# Designing a minibinder for Nitrincola TusB

The target, sulfurtransferase complex subunit TusB from Nitrincola: MTTLHTLNQAPSNVNLMQSCVGSLQPDDTLLLIEDGVYWLLNTHRAKLPAALKIKALRLDAQARGLTPLVSEVDLIEMDEFINLSVLHNKIVSWF

The starting binder, 81 residues long: MKKFKTLKEAIEYLEKERGVDFGKLDSELVEAIDKAFKKFPIIDAYPDEENNHIVFVIESKDGSREVKIVFDKDGNFLYIS

Predicted starting complex, target first:
């Protein structure tokens, strides 16, 4: 049983991210959407476990001007978002 | 159960059969979504009039659940559930 977690709140909501990270299981995926993409900025990412596998929706990062500041391998397109949604057993939204 | 092979087919169905005036989607967004729908055919498309949303439905890989991709009527992506 694996879960796709989406999180849409900026680092100002530390408690939401802490709850999300605390609920992650092996093989779960964390996808940052909307303002959640700000967590990938170096200063914010450093507050999260280094081994944590985090992705962000390119559409949201681009809309916020973050694309040049984030690693390309962390950004996914809508097709991969849909693929992840189909492959995981459930989806949980953190908002 | 309806089946569509492309986003364009589903949009045409919504416009012609359900009277949906779907807003212009960004071309990069359309291309990205079409890549996914080539792998996972759309099994339903309908307006959610209570929320003023447009819903596309695909099946999970094992067929055990439906995955809903939701847009507003202006064509902005909202969420997947």
């Amino acid at each position: 049983m694996t879960t796709l977690h989406t999180l849409n709140q900026a680092p100002s909501n530390v408690n939401l991210m802490q709850s999300c990270v605390g609920s992650l299981q092996p093989d779960d995926t964390l996808l940052l959407i909307e303002d959640g993409v700000y967590w990938l900025l170096n200063t914010h990412r450093a507050k999260l476990p280094a081994a944590l596998k985090i992705k962000a929706l390119r559409l949201d990062a681009q809309a916020r001007g973050l694309t040049p500041l984030v690693s390309e391998v962390d950004l996914i397109e809508m097709d991969e978002f849909i693929n992840l949604s189909v492959l995981h057993n459930k989806i949980v939204s953190w908002f | 159960m309806k089946k569509f092979k492309t986003l364009k087919e589903a949009i045409e169905y919504l416009e012609k059969e359900r009277g949906v005036d779907f807003g212009k989607l960004d071309s990069e967004l359309v291309e990205a979504i079409d890549k996914a729908f080539k792998k996972f055919p759309i099994i339903d498309a309908y307006p959610d009039e209570e929320n003023n949303h447009i819903v596309f439905v695909i099946e999970s890989k094992d067929g055990s659940r439906e995955v809903k991709i939701v847009f507003d009527k202006d064509g902005n992506f909202l969420y997947i559930s």

The site centers on the target's helical stretch from M78 to L87 and the loop that follows. The binder's second helix meets target M78, D79 and I82, while its strands and loops cover target F81 and reach along to K90.

All structures and outcomes here are computed, and none has been checked by experiment. Each round mutates the baseline, the best design so far.

## Round 1

What is the call on F77Q: keep, cut or indifferent?

Result: Cut; predicted binding worsens. The binder's loop residue F77 rests against target M78 and F81, and with glutamine the complex cannot be modelled reliably. A polar amide is probably a poor partner for these greasy side chains.

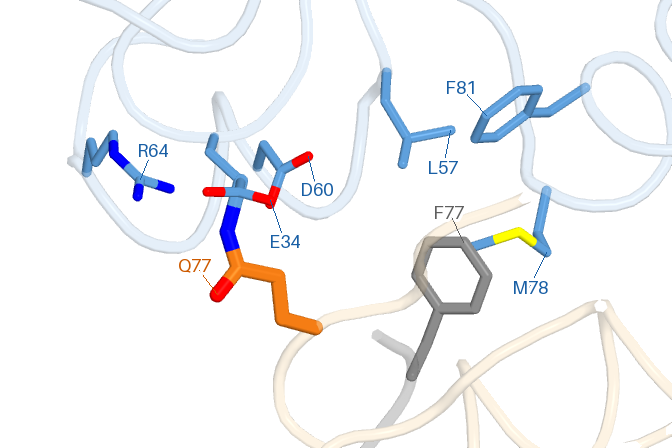
F77Q near target M78 and F81, with the old side chain gray, the new one orange and target residues blue. The close-ups each come from a single predicted structure, whose polar contacts are dashed; some don't hold up in repeat predictions, and the text doesn't count them.

## Round 2

Does the variant with A32M, A36N, E59R and V67F hold the target more tightly?

Result: Seemingly not; its predicted grip loosens greatly, and its placement becomes uncertain. In the baseline, binder A36 fits against target D79 and I82, and binder V67 against target S85 and V86. Larger residues may crowd these spots, but no mutation is isolated.

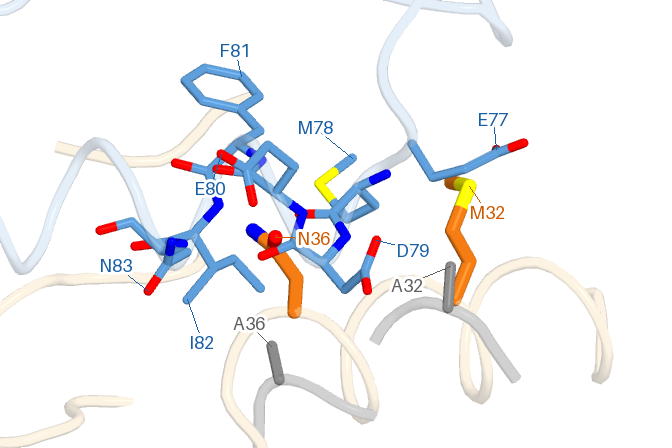
A32M and A36N laid onto the earlier design's pose, near target M78, D79 and I82.

## Round 3

Are A36S, F40L, K61F and I80L together bad news for binding?

Result: Yes, very bad news in the prediction, which finds no dependable arrangement. All four positions touch the target in the baseline, including binder I80, a strand residue against target F81 and I82. Any of them could be responsible.

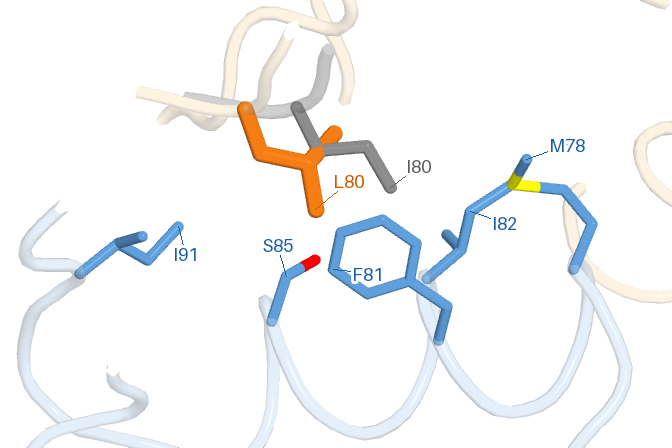
I80L near target F81 and I82.

## Round 4

Would A32S make a stronger or a weaker candidate?

Result: Stronger, the model suggests, and it becomes the baseline. On the binder's second helix, A32 only grazes target M78 and D79, whereas serine hydrogen-bonds to their backbone. A small hydroxyl apparently reaches polar groups that a methyl cannot use.

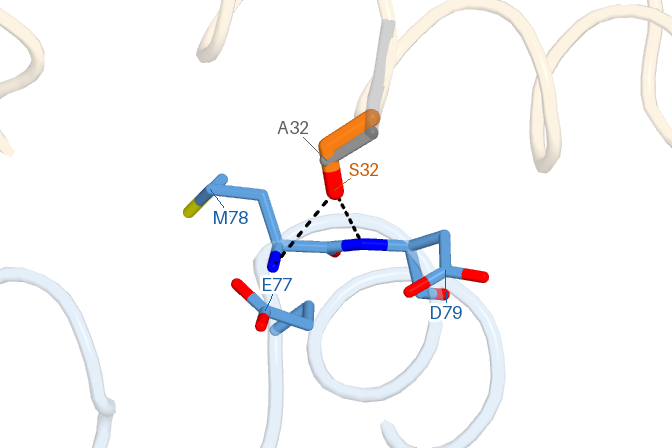
A32S beside target M78 and D79.

## Round 5

Keep or cut the set I33W, A36E, F37G and I80D?

Result: Cut; predicted binding is far worse, with no trustworthy pose. All four original residues lie at or near target I82. The set puts acids against this hydrophobic patch, one also beside target D79, while glycine may weaken the helix. Each is a plausible culprit.

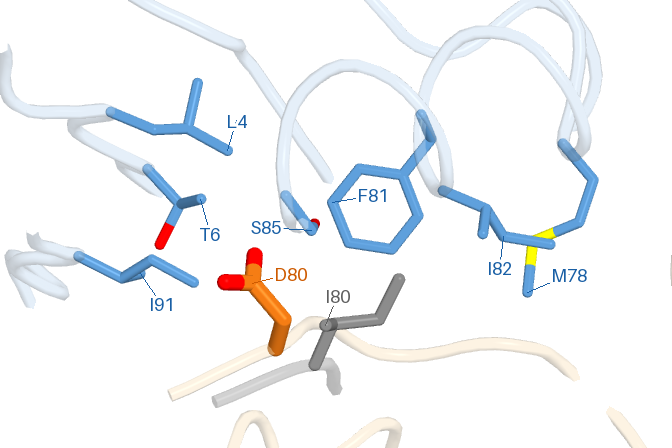
I80D near target F81 and I82.

## Round 6

Does R65P tighten the binder's hold?

Result: Seemingly not; the modelled hold loosens. From a binder loop, R65 hydrogen-bonds to the backbone of target S85, H88 and N89. Proline has no donor and merely brushes N89. Binder K61 also loses its backbone bond to target V86, and binder F77 its contact with target F81, though binder F40 gains target L87.

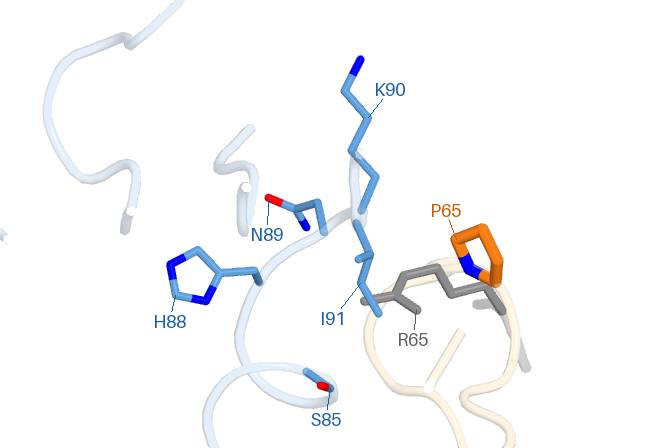
R65P near target S85, H88 and N89.

## Round 7

Is pairing R65Q with I69F bad news for binding?

Result: Yes, predicted binding falls sharply, and the binder's position is unresolved. Glutamine is shorter than arginine and probably cannot span the same backbone groups. Phenylalanine also adds bulk where binder I69 skims target I82, so the cause stays open.

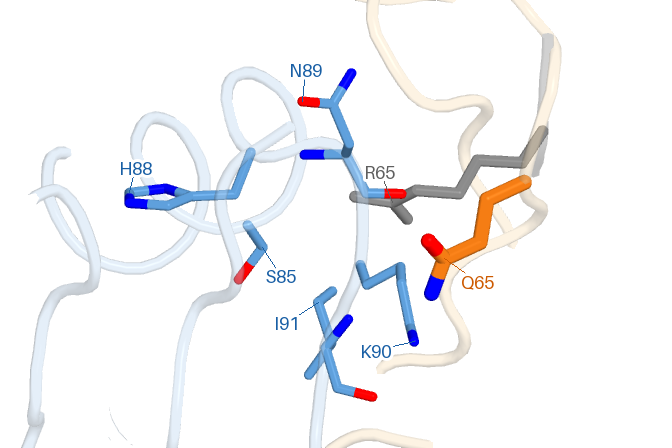
R65Q near target S85, H88 and N89.

## Round 8

Would F40Y, I58F, R65Y and I80F give a stronger or a weaker candidate?

Result: Much weaker in the model, which settles on no clear complex. The binder gives up R65's hydrogen bonds, and rings replace the isoleucines that meet target V86, F81 and I82. Lost bonds or crowding could each explain it.

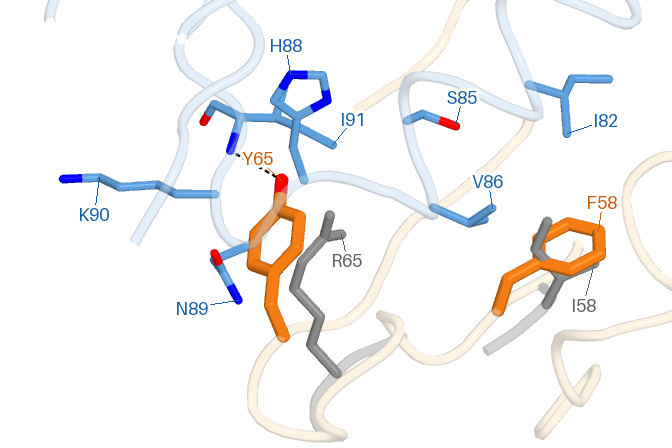
R65Y and I58F near target S85, V86, H88 and N89.

## Round 9

What is the call on F37A, K39S, R65Q and I80H?

Result: Cut; predicted binding is far worse, and the docking is unreliable. Besides replacing R65, the set shortens binder K39, which hydrogen-bonds to target N83, and puts polar histidine where binder I80 meets target F81 and I82. The effects cannot be separated.

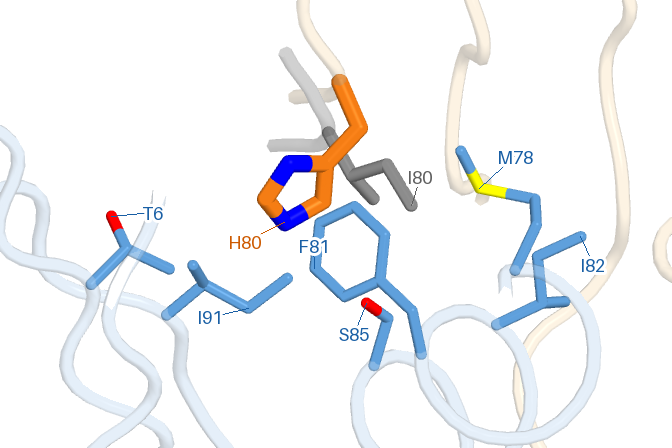
I80H near target F81 and I82.

## Round 10

Does the variant with R65K and V67W grip more tightly?

Result: Seemingly not; its predicted grip is far looser. Lysine keeps the charge, but of arginine's backbone partners it retains only target N89. Tryptophan preserves valine's contacts and bonds to the backbone of target S85. Yet binder I58 loses target V86, and binder K61 loses both its V86 bond and its L87 contact, perhaps because the large ring displaces them.

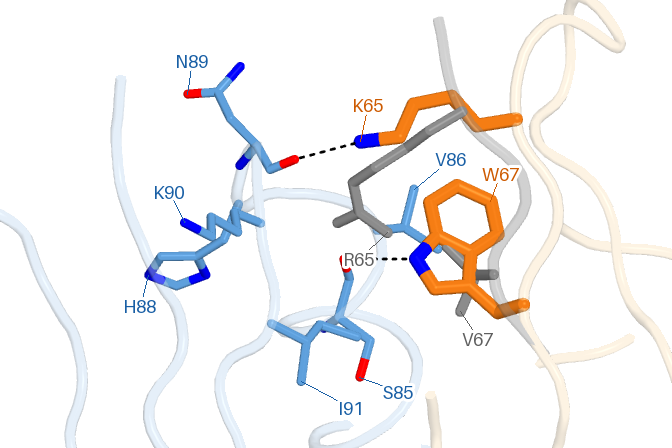
R65K and V67W near target S85, V86 and N89.

## Round 11

Is L29F bad news for binding?

Result: Yes, predicted binding declines. On the binder's second helix, leucine and phenylalanine both lean on target M78, so the contacts do not explain the loss.

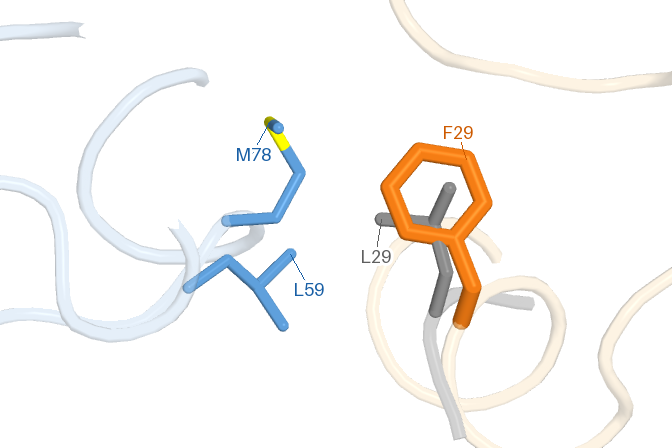
L29F near target L59 and M78.

## Round 12

Would L29Y be a stronger or a weaker candidate?

Result: Much weaker, by prediction. Tyrosine keeps target M78 and adds target L59, so more contact is no guarantee of a better design. Together with L29F, this suggests that a rigid ring fits here less well than leucine.

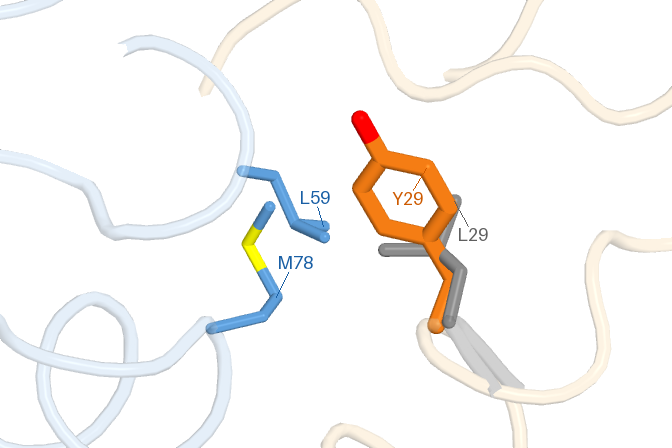
L29Y near target L59 and M78.

## Round 13

F77A: keep, cut or indifferent?

Result: Cut; predicted binding worsens greatly. Alanine loses target F81 and hardly reaches target M78, although binder L29 picks up target L59. A methyl group probably leaves the ring's space unfilled.

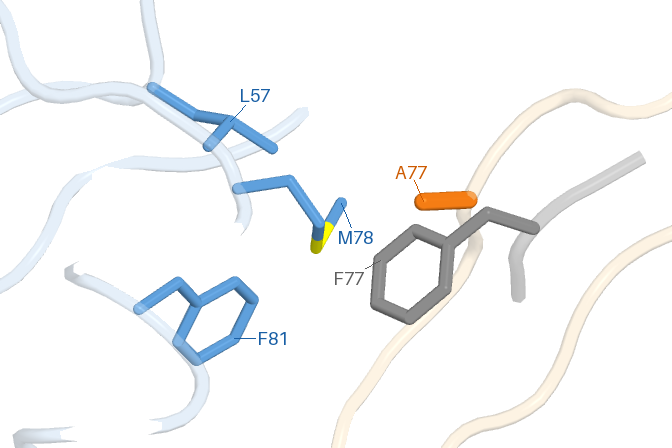
F77A near target M78 and F81.

## Round 14

Do L29M, F40V, F77I and I80F together tighten the hold?

Result: Seemingly not; the predicted hold is far weaker, and no convincing pose emerges. All four stay hydrophobic, but three reshape the surface facing target M78 and F81. Shape may matter as much as greasiness, though no single mutation can be blamed.

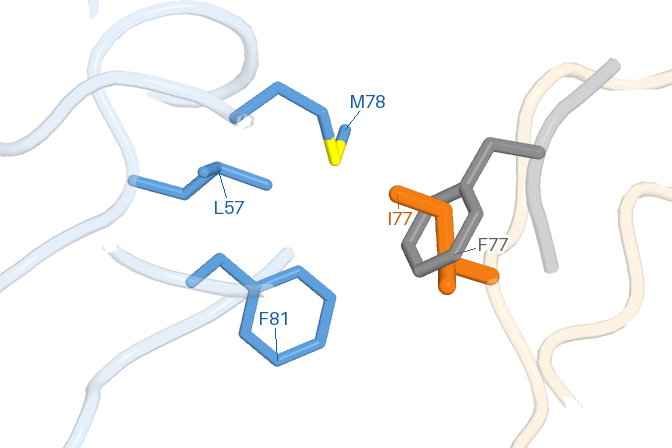
F77I near target M78 and F81.

## Round 15

Are A36G and I58L bad news for binding?

Result: Yes, the predicted interface is poorer. Glycine largely gives up alanine's contact with target D79 and I82, and leucine only skims target V86 and I82, where isoleucine sat firmly on V86. Binder R65 gains target I91, apparently too little to compensate.

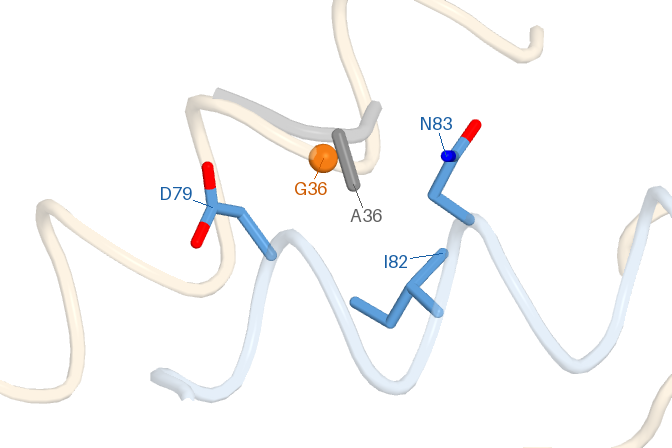
A36G near target D79 and I82.

## Round 16

Would K35R with F40N be a stronger or a weaker candidate?

Result: Stronger, as predicted, and both mutations enter the baseline. Arginine keeps lysine's contact with target D79 and adds a salt bridge to it. Asparagine still touches target V86 but loses N83, and binder K61 loses target L87. The salt bridge is a plausible source of the gain, but it is not tested alone.

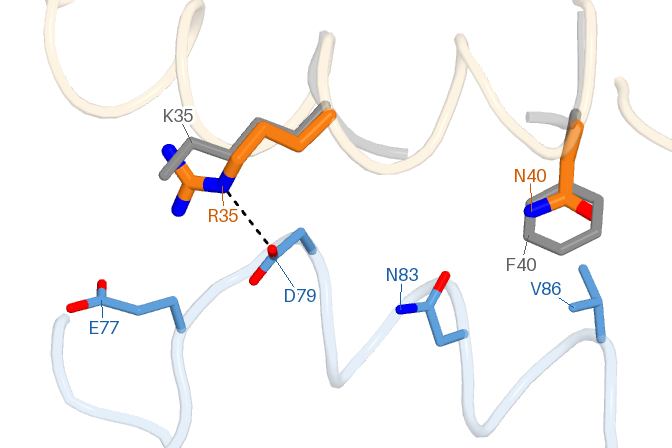
K35R and F40N near target D79, N83 and V86.

## Round 17

What is the call on V30R, I33L, I42L and E50K?

Result: Keep; predicted binding improves, and all four join the baseline. Binder L33 retains target M78 but loses I82, binder K61 regains target L87, and the other three positions make no lasting target contact. These contacts do not clearly account for the improvement.

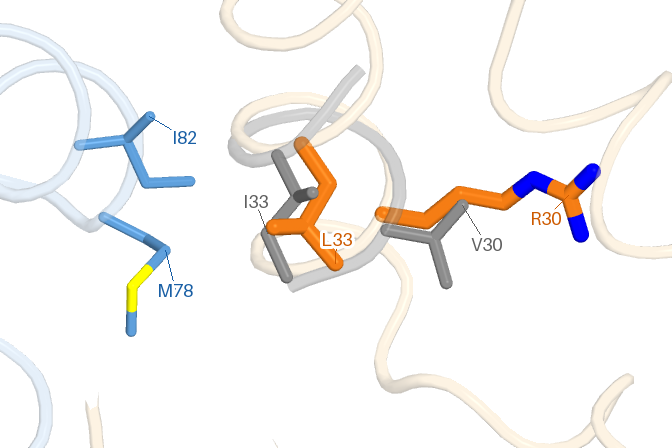
I33L and V30R, with target M78 and I82.

## Round 18

Does F77L hold the target more tightly?

Result: Seemingly not; its modelled grip loosens greatly. Binder F77 now spans target L59, M78 and F81. Leucine loses L59, and binder I80 slips off target I82. As with the other replacements here, a smaller side chain seems unable to stand in for the ring.

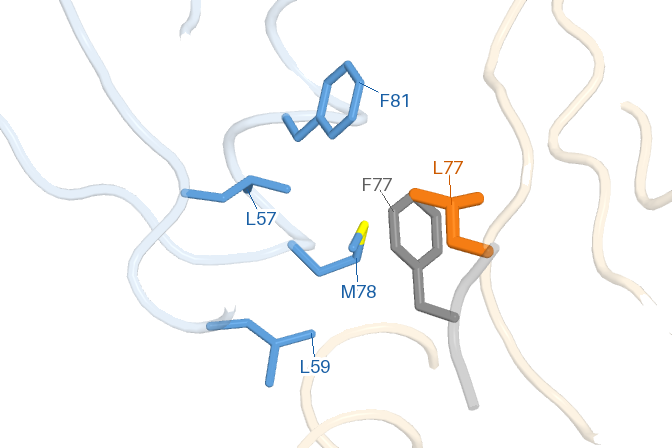
F77L near target L59, M78 and F81.

## What this target wants from a binder

The best design comes from round 17: MKKFKTLKEAIEYLEKERGVDFGKLDSELRESLDRAFKKNPLIDAYPDEKNNHIVFVIESKDGSREVKIVFDKDGNFLYIS

It carries V30R, A32S, I33L, K35R, F40N, I42L and E50K. Its predicted binding is far better than the starting binder's, and its interface is modelled with confidence.

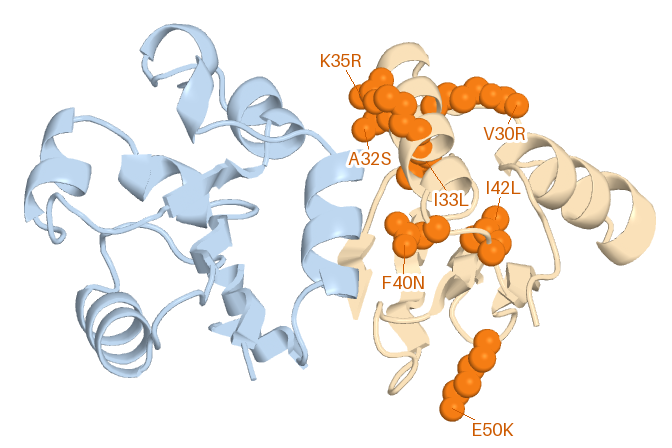
The whole final complex, with the target pale blue, the binder pale orange and side chains that differ from the start as orange spheres.

The predictions favor a closely fitted hydrophobic center. Binder F77 covers target L59, M78 and F81, and leucine outperforms aromatics at binder position 29, beside target M78. Binder A36 and I80 meet target I82, while binder I58 and V67 meet target V86. These four are changed only in combinations, so the case for keeping them is less direct.

Around that center, the predictions favor specific polar partners. Binder S32 bonds to the backbone of target M78 and D79, and binder R35 forms salt bridges with target E77 and D79. At the other end, binder R65 bonds to the backbone of target S85, H88 and N89, alongside the backbone bond from binder K61 to target V86.

The predictions disfavor shrinking binder F77, putting a ring at position 29 or replacing R65, and, more tentatively, adding bulk or charge against the target's hydrophobic patch.